Reading a PAS-Domain Surface: A Minibinder Worked Through Swap by Swap

How does a small protein hold a surface that is greasy in one place and charged in the next? This site on a PAS domain poses that problem. Leucines and a tryptophan offer a nonpolar patch, arginines offer positive charge beside it, and acidic residues wait near the edges. A binder has to bury nonpolar side chains, place charges opposite their partners, and fit its loops closely against the target's backbone.

The target is a PAS domain-containing protein from Thalassobaculum sp., and the binder is a 74-residue minibinder. Every structure and every outcome here is a computational prediction; no laboratory measurement was used.

Target sequence: MLDSERWRISIRPLHDGVPAFPGFESIVDLWNRKRGGRLLPSRRDFELWDLGHWAGHVNFSIRTDRGPRFSLYGSENARLFGKDLTGQFLCDHIVDDYRSEIVSFFEELSRQIAVGHISGQSVMLDRQWLSVETLVLPLGDDHLIANRFMHVINAAIGPWMGTPRGWLADPH

Starting binder sequence: MSDEAEVHEQEFDADAAVRAGLLTPDGEKLSPELGPVTIDPDGKLVGRYSDEEDRPALERLAEHIRRLAEEAAR

The predicted pose of the binder on its target:
Amino acid sequence: MLDSERWRISIRPLHDGVPAFPGFESIVDLWNRKRGGRLLPSRRDFELWDLGHWAGHVNFSIRTDRGPRFSLYGSENARLFGKDLTGQFLCDHIVDDYRSEIVSFFEELSRQIAVGHISGQSVMLDRQWLSVETLVLPLGDDHLIANRFMHVINAAIGPWMGTPRGWLADPH
Amino acid sequence: MSDEAEVHEQEFDADAAVRAGLLTPDGEKLSPELGPVTIDPDGKLVGRYSDEEDRPALERLAEHIRRLAEEAAR
């Protein structure tokens, strides 16, 4: 059973407006600018240098029926989680107890056309001492169907303490 | 294993990255503008991707680094 006091999920459909998540303002603003008047930005709308200080903390993925498969993995995320997961499925690296919930989370982001946010103690294999806050922004190759994701990760060493402090990405 | 996508590498001009102030000569990244680019065990500056939609972004990053190196020389 997932411990809701240590693991929190939020799904915010875009039809309710572009959500705000403290600490992610600049990347949400970028994503919103790149989509313009379209429902979703595409992967091609993002230059890697546009990401600014987020660049090594961003992964891109493709939606699959087994959850997201990474197409490009941020170098800082690779250092933090111990391996570059380009080409691999996220859920192959999730502790078994949480795998189905993570698959469902990404399916809901696509079904609802939504921004997702996960915070708490990391459920990645061999990296459970990390506290993480992950923002997931949907992307669409046709600007309509969410067939890709942009994963934006803040992490800190140590137990989850509610609102994180000392994030390794340290956005301003 | 056949489920995973094939991984491709884009090699970047490490000398240009050093001239642009993005990388030390010893390979330490100084700037987030290098994005997902890493130093492989052979000392090459590479970016990895497994989907064709990511390849143009890495190619444009290579061009961007070259432009920054040219600007630094002016």
């Amino acid at each position: 059973m997932l411990d809701s006091e240590r693991w929190r999920i939020s799904i915010r459909p875009l039809h309710d407006g572009v959500p705000a998540f403290p600490g992610f303002e600049s990347i949400v603003d970028l994503w919103n600018r790149k989509r313009g008047g379209r429902l979703l930005p595409s992967r091609r709308d993002f230059e890697l240098w546009d990401l600014g200080h987020w660049a090594g903390h961003v992964n891109f993925s493709i939606r699959t029926d087994r959850g997201p498969r990474f197409s490009l993995y941020g170098s800082e995320n690779a250092r933090l989680f111990g391996k570059d997961l380009t080409g691999q499925f996220l859920c192959d690296h999730i502790v078994d107890d949480y795998r189905s919930e993570i698959v469902s989370f990404f399916e809901e982001l696509s079904r609802q056309i939504a921004v997702g946010h996960i915070s708490g103690q990391s459920v990645m294999l061999d990296r459970q001492w990390l506290s993480v806050e992950t923002l997931v922004l949907p992307l669409g190759d046709d600007h309509l169907i969410a067939n890709r994701f942009m994963h934006v990760i803040n992490a800190a060493i140590g137990p989850w303490m509610g609102t994180p402090r000392g994030w390794l990405a340290d956005p301003h | 294993m056949s489920d995973e996508a094939e991984v491709h590498e884009q090699e970047f001009d490490a000398d240009a990255a050093v001239r642009a102030g993005l990388l030390t000569p010893d390979g330490e990244k100084l700037s987030p503008e290098l994005g997902p680019v890493t130093i492989d065990p052979d000392g090459k500056l590479v970016g990895r991707y497994s989907d064709e939609e990511d390849r143009p972004a890495l190619e444009r990053l290579a061009e961007h680094i070259r432009r920054l190196a040219e600007e630094a020389a002016r």

In the starting model, binder helix 2 lies over the target's nonpolar patch, with L58 and L61 against L48 and A57 also touching L48. Around them, binder E53 pairs with the target's R44, D54 with R43, D51 with R148, and R60 with E47. A binder loop places D3 beside the target's R66, and strand 3 sets R48 against D84. This is the first template, and each design below is compared with the template current at that point.

What happens when three swaps are made together: T to S at position 38 in strand 2, D to W at position 54 and A to V at position 57, both in helix 2? Prediction: computed binding goes down sharply, and the template stays as it was. In the template, T38 touches the target's S75, A57 touches L48, and D54 forms a salt bridge with R43 and a hydrogen bond to S71. The model finds no reliable placement for the new side chains, so no new contacts can be read. Losing D54's negative charge beside an arginine may contribute, but the three swaps cannot be separated.

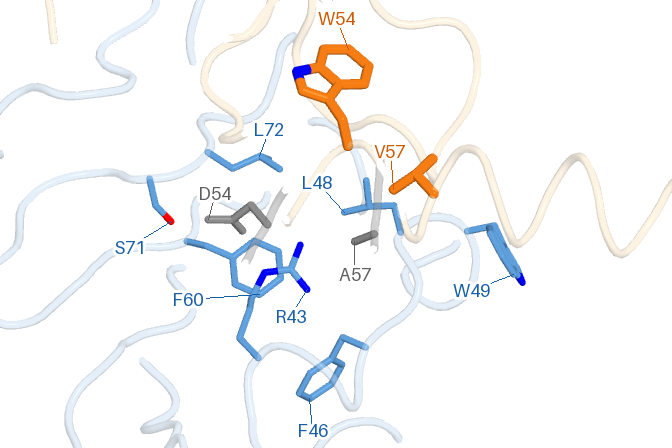
D to W at position 54 and A to V at position 57, laid onto the earlier design's pose, with the old side chains gray, the new ones orange, and target residues including R43, L48, S71 and L72 blue. Each close-up shows one of several predicted models, with close polar atoms joined by dashes; a bond that most other predictions lack is treated as absent in the text.

What does G to A at position 47 do, in strand 3, where the residue has no steady contact with the target? Prediction: this swap is computed to be strongly favorable, and it becomes the new template. A47 does not touch the target either. Elsewhere, binder R48 gains a hydrogen bond to the backbone of D84, while K29 loses its hydrogen bond to S75. These small shifts do not clearly explain so large a gain. Alanine is less flexible than glycine, so a steadier strand is a possible reason, though only an inference.

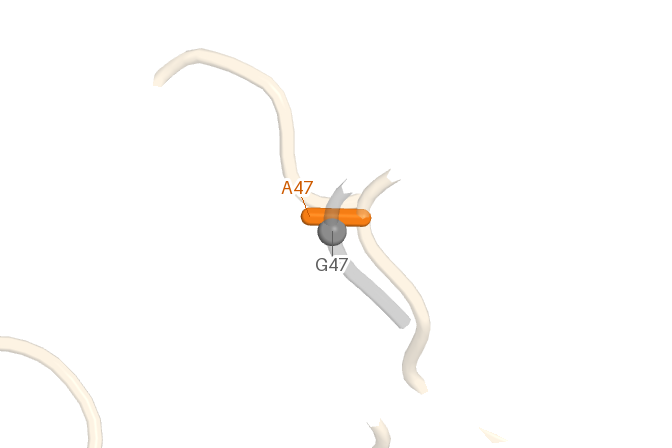
G to A at position 47, with no target residue close enough to be drawn.

Now take two swaps that adjust acidic groups: E to D at position 4, in the N-terminal loop, and P to E at position 56, in helix 2. Does the pair help? Prediction: the pair is predicted to be beneficial, and it is carried forward. E4 only grazes the target's G87, whereas D4 rests against Q88, although it also sits near the like-charged D92. P56 has no steady contact, while E56 forms a salt bridge with R44. Opposite charges meeting at R44 may help, but the pair was tested together, so neither swap earns the credit alone.

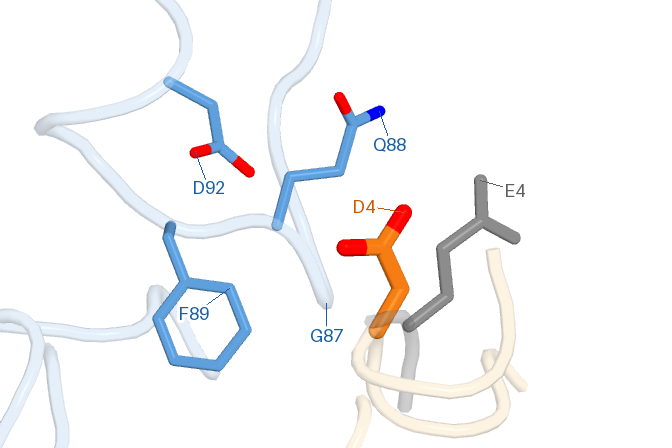
E to D at position 4, near the target's G87, Q88, F89 and D92.

Suppose the N-terminal loop loses both its acids, with D to P at position 3 and D to S at position 4, while V becomes S at position 37 in another loop. Is this design more or less likely to bind? Prediction: it is less likely to bind, by the model, and the template is kept. D3 had a salt bridge with the target's R66 and contact with F89; P3 keeps only a light touch on F89. S4 loses D4's firmer contact with Q88, and position 37 touches S75 lightly before and after. Two charges disappear near an arginine, which may matter, but the shared test leaves the cause open.

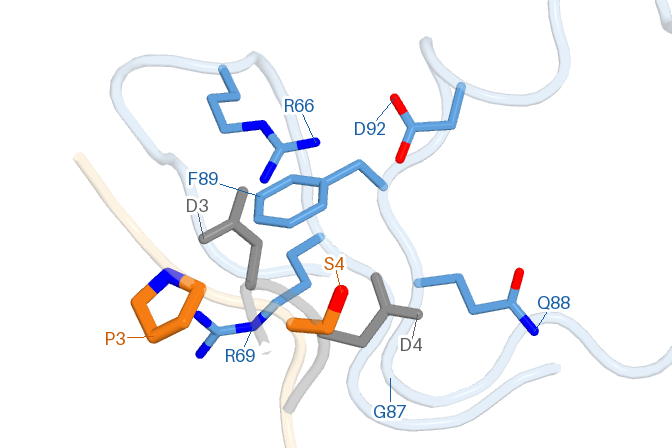
D to P at position 3 and D to S at position 4, with target residues R66, R69, G87, Q88, F89 and D92.

Next come A to F at position 14 in helix 1, P to H at position 36 in a loop, and H to R at position 64 in helix 2. What does the trio do? Prediction: computed binding goes up, and all three swaps enter the template. F14 touches nothing on the target, as A14 did before it. P36 rested on L72; H36 keeps that contact, adds A55, and hydrogen-bonds through its side chain to the backbone of A55 and V58. R64 still lies against W49, as H64 did. The polar histidine side chain offers a plausible reason for the gain, but the trio does not isolate it.

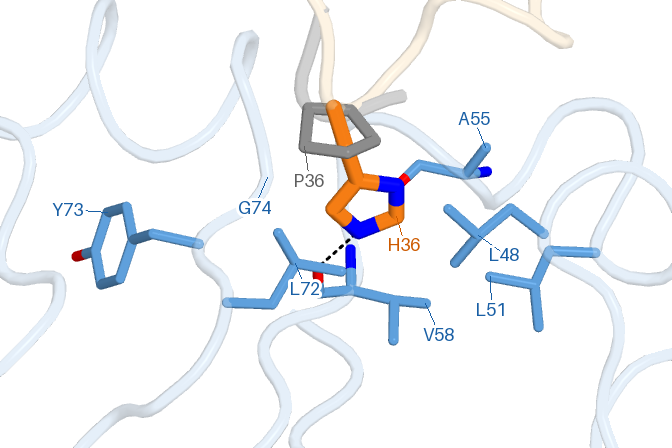
P to H at position 36, near target residues including A55, V58 and L72.

Can the template absorb S to A at position 50 in a loop, E to F at position 56 and L to V at position 61, both in helix 2? Prediction: the combination is predicted to be neutral, so the template does not change. S50's side chain had bonded to the backbone of F70; A50 loses that but keeps its backbone-to-backbone bond with S71. F56 gives up the salt bridge with R44 for a slight touch. V61 still meets W49 and also reaches L48. Retained nonpolar contact may offset some of the lost polar contact, though the net result could hide opposing effects.

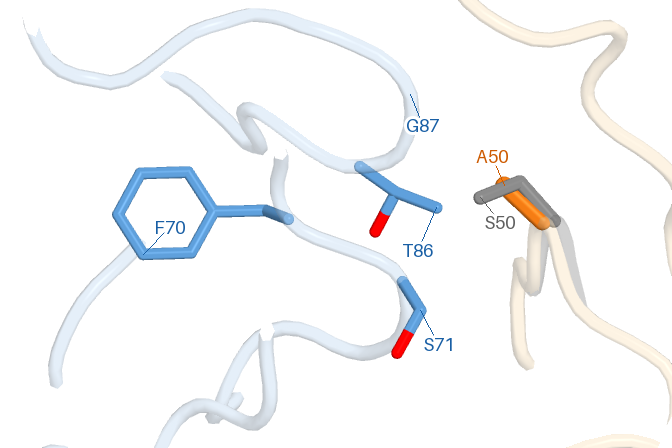
S to A at position 50, with target residues F70, S71, T86 and G87.

What if a charge at the center of the arginine cluster is removed, with E to V at position 53 in helix 2? Prediction: computed binding holds about level, and the swap is not adopted. E53 forms a salt bridge with R44 and touches R43 and R148, while sitting near the like-charged D141. V53 keeps all three arginine contacts but cannot form the salt bridge. Binder E56 still pairs with R44, so the charge there may be partly redundant.

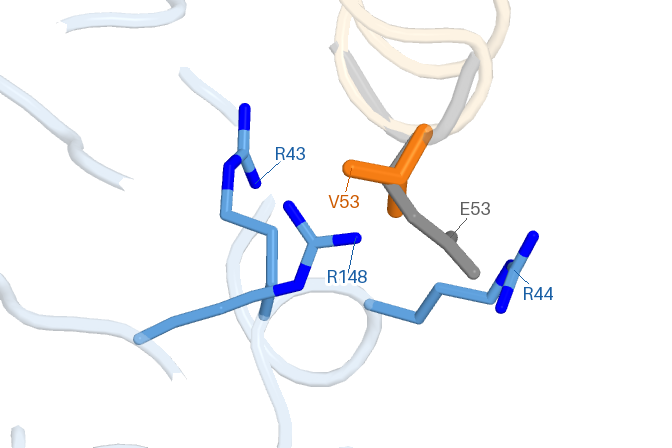
E to V at position 53, beside the target's R43, R44 and R148.

Consider D to Q at position 3 and D to N at position 4, which remove charge but keep polarity, joined by R to Y at position 60 in helix 2. Which way does the design move? Prediction: neither way to any meaningful degree, and the template remains. Q3 loses the salt bridge with R66 and lightly touches R69 and F89. N4 keeps contact with Q88 without a negative charge near D92. Y60 loses R60's salt bridge with E47 and its contact with W49. Nearby, S2 now meets F89 and L22 meets W49; such new contacts may compensate, but the model does not settle it.

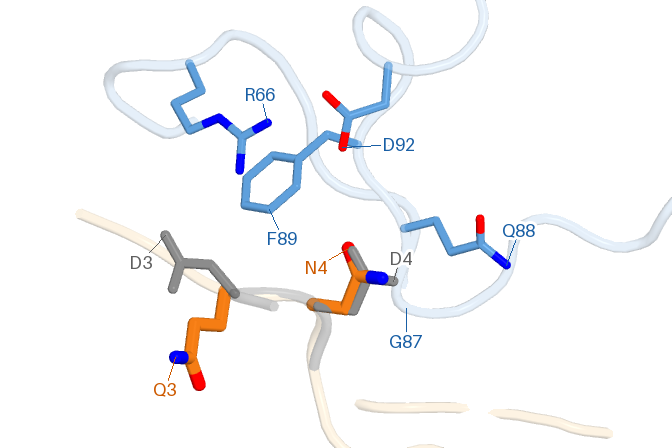
D to Q at position 3 and D to N at position 4, near the target's R66, G87, Q88, F89 and D92.

Does position 3 need its acid at all? The single swap D to L tests this in the same loop. Prediction: the swap is computed to be neither favorable nor unfavorable, and D3 stays. L3 cannot pair with the target's R66 and only skims F89, while neighboring S2 gains contact with F89. The salt bridge therefore looks dispensable by itself, perhaps because this loop can meet F89 in more than one way.

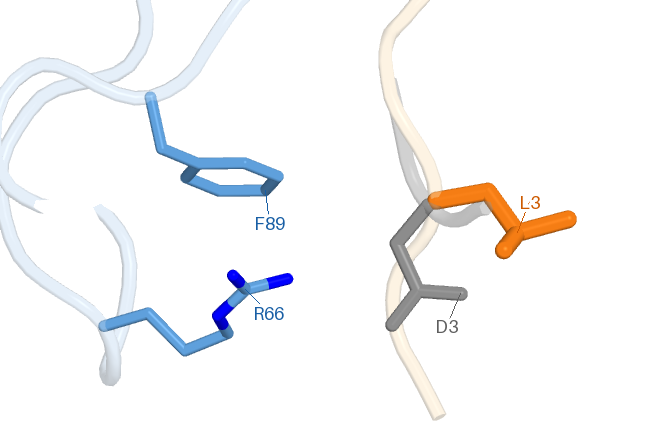
D to L at position 3, with the target's R66 and F89.

What does E to H at position 56 do in helix 2? Prediction: it is predicted to be neutral, and the template keeps E56. The glutamate's salt bridge with R44 disappears, and H56 has no steady contact in its place. Binder E53 still pairs with R44, which may soften the loss. This is the mirror of E to V at position 53: either acid can go while the other remains.

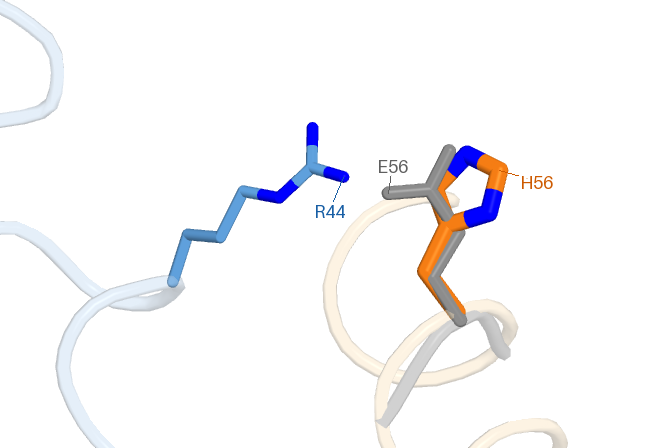
E to H at position 56, beside the target's R44.

At position 64 in helix 2, can a nonpolar side chain replace a charged one, R to I? Prediction: the model sees little difference, and R64 is retained. Both residues rest on the target's W49. Around them, R60 and L61 lose contact with W49 while L22 and L68 gain it. The tryptophan's broad nonpolar face probably accepts several kinds of neighbor.

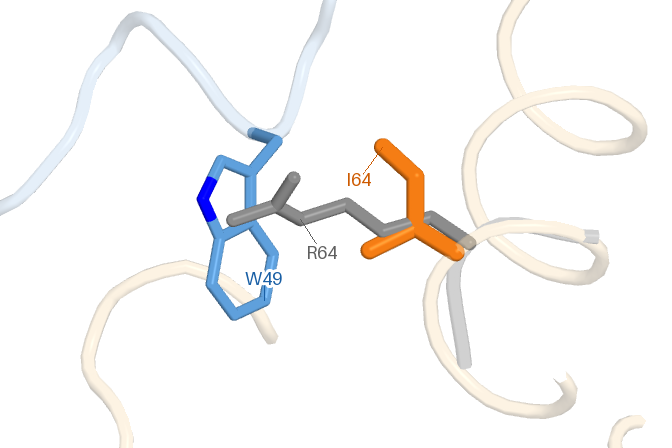
R to I at position 64, against the target's W49.

What follows from R to G at position 48 in strand 3 together with A to F at position 57 in helix 2? Prediction: this pair is computed to be highly unfavorable, and the template stands. G48 loses the salt bridge with D84 and keeps only light contacts. F57 touches far more than A57 did, reaching R43, F46, E47, L48 and L72, yet L58 loses L48 and R60 loses W49. The large aromatic ring may crowd its neighbors, but the loss of R48 is not separated from it here.

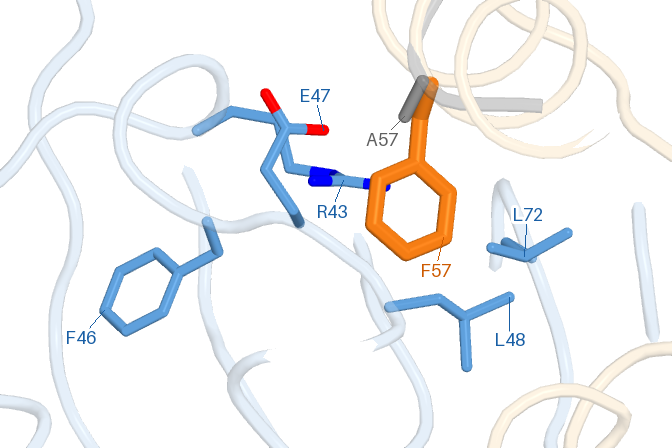
A to F at position 57, among the target's R43, F46, E47, L48 and L72.

How does D to T at position 54 in helix 2 fare, a small polar residue in place of an acid? Prediction: it is predicted to be neutral, and D54 remains. T54 keeps the hydrogen bond to S71 and the contact with L72 but gives up the salt bridge with R43. Remaining small and polar may be enough to hold this spot.

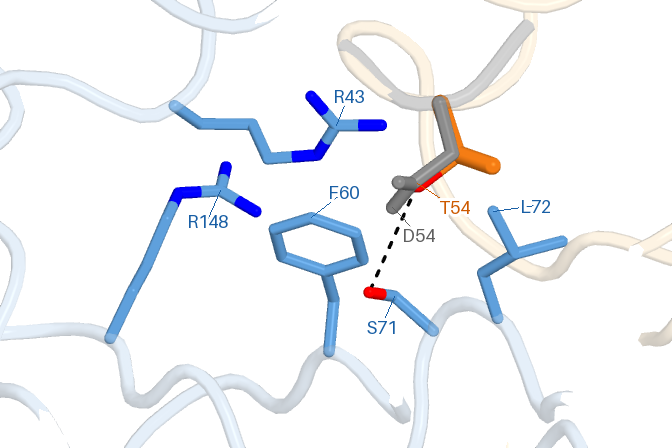
D to T at position 54, with target residues R43, F60, S71, L72 and R148.

Now three swaps arrive together: K to E at position 29 in a loop, Y to Q at position 49 in strand 3, and D to H at position 54 in helix 2. Is the design more likely to bind? Prediction: it is much less likely to bind, by the model, and the template is unchanged. K29 had a hydrogen bond to S75, Y49 touched the target lightly, and D54 paired with R43. No trustworthy placement emerges for the replacements. Reversing the charge at position 29 and removing it at position 54 are both candidates, and the contacts cannot choose between them.

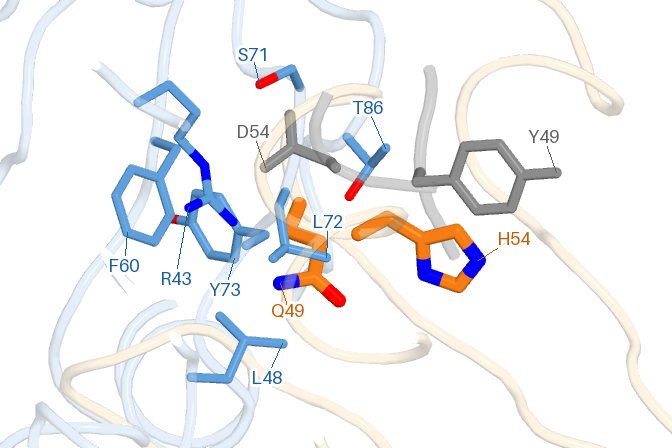
Y to Q at position 49 and D to H at position 54, laid onto the earlier design's pose, near target residues including R43, S71, L72 and T86.

At position 35, a loop glycine lies along the target's S75. What does G to V do? Prediction: computed binding falls steeply, and G35 is kept. V35 retains the backbone hydrogen bonds to S75 and even adds contact with A55 and G56. However, K29 loses its hydrogen bond to S75 and P32 loses H53. The added bulk may strain a close-fitting loop, so more contact does not mean better predicted binding.

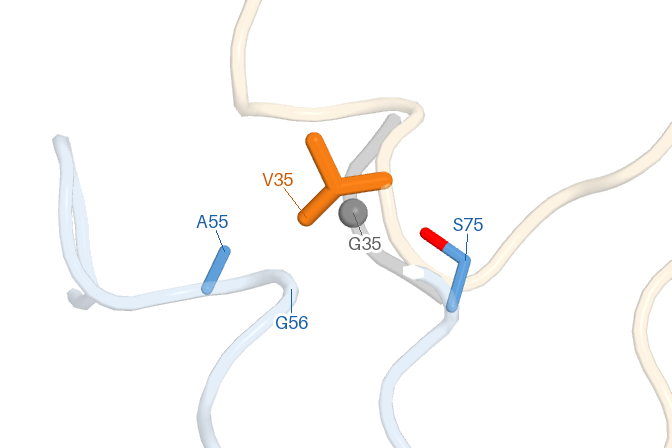
G to V at position 35, with the target's A55, G56 and S75.

Finally, is R to V at position 48 in strand 3 a costly loss of charge? Prediction: no, the swap is predicted to be neutral, and R48 stays. V48 keeps contact with T86 but loses D84 and its salt bridge. That pairing appears dispensable alone, which shifts suspicion for the earlier R48 and A57 pair toward F57, though glycine's flexibility at position 48 could also matter.

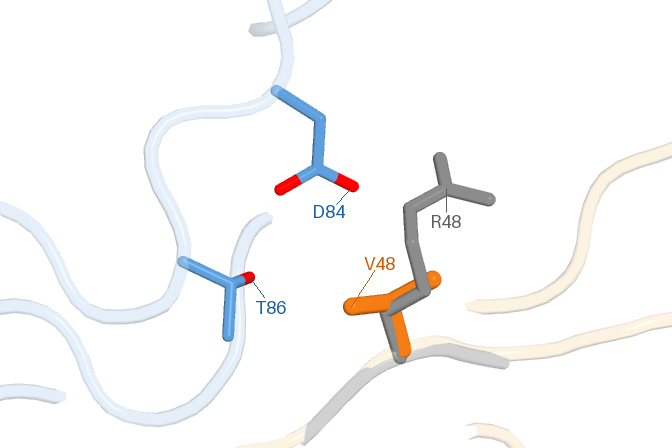
R to V at position 48, beside the target's D84 and T86.

The best design overall is therefore the template reached after the A14, P36 and H64 swaps. It differs from the start by E4D, A14F, G35 left intact beside P36H, G47A, P56E and H64R, and its computed binding is far better than the start's.

Final binder sequence: MSDDAEVHEQEFDFDAAVRAGLLTPDGEKLSPELGHVTIDPDGKLVARYSDEEDREALERLAERIRRLAEEAAR

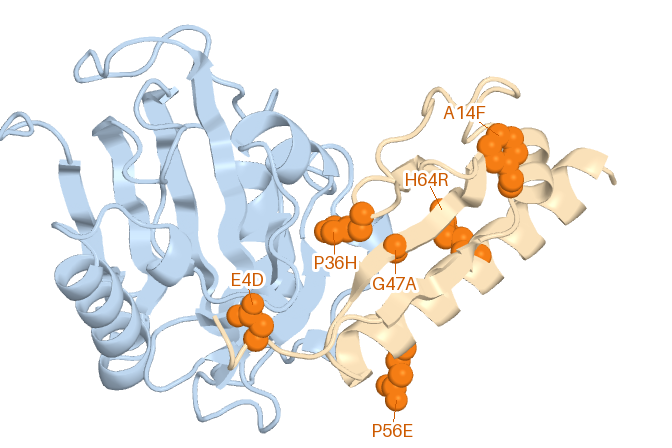
The whole final complex, with the target pale blue, the binder pale orange, and the side chains that differ from the start shown as orange spheres.

What does this target want from a binder? The predictions favor a helix that sets modest nonpolar side chains on L48, L72 and W49, as A57, L58 and L61 do. Position 57 seems to suit a small residue, since both larger replacements appeared in failing designs, though never alone. At position 64, arginine and isoleucine both serve against W49.

Near R43 and R44, acids at 53, 54 and 56 fit the charge, but no single one proves essential: V53, H56 and T54 are each tolerated. Position 54 favors a small polar residue; tryptophan and histidine appear there only in failing combinations. Single losses of the salt bridges at D3 and R48 are also tolerated, so charge pairing looks helpful but partly redundant.

The clearest single-swap warning is to keep glycine at 35, where the loop runs close to S75. The clearest single-swap gain is alanine at 47, away from the target, a reminder that the binder's own framework may matter as much as its contacts. Histidine at 36 is a promising polar partner for the backbone of A55 and V58, with its share of the gain still unproven.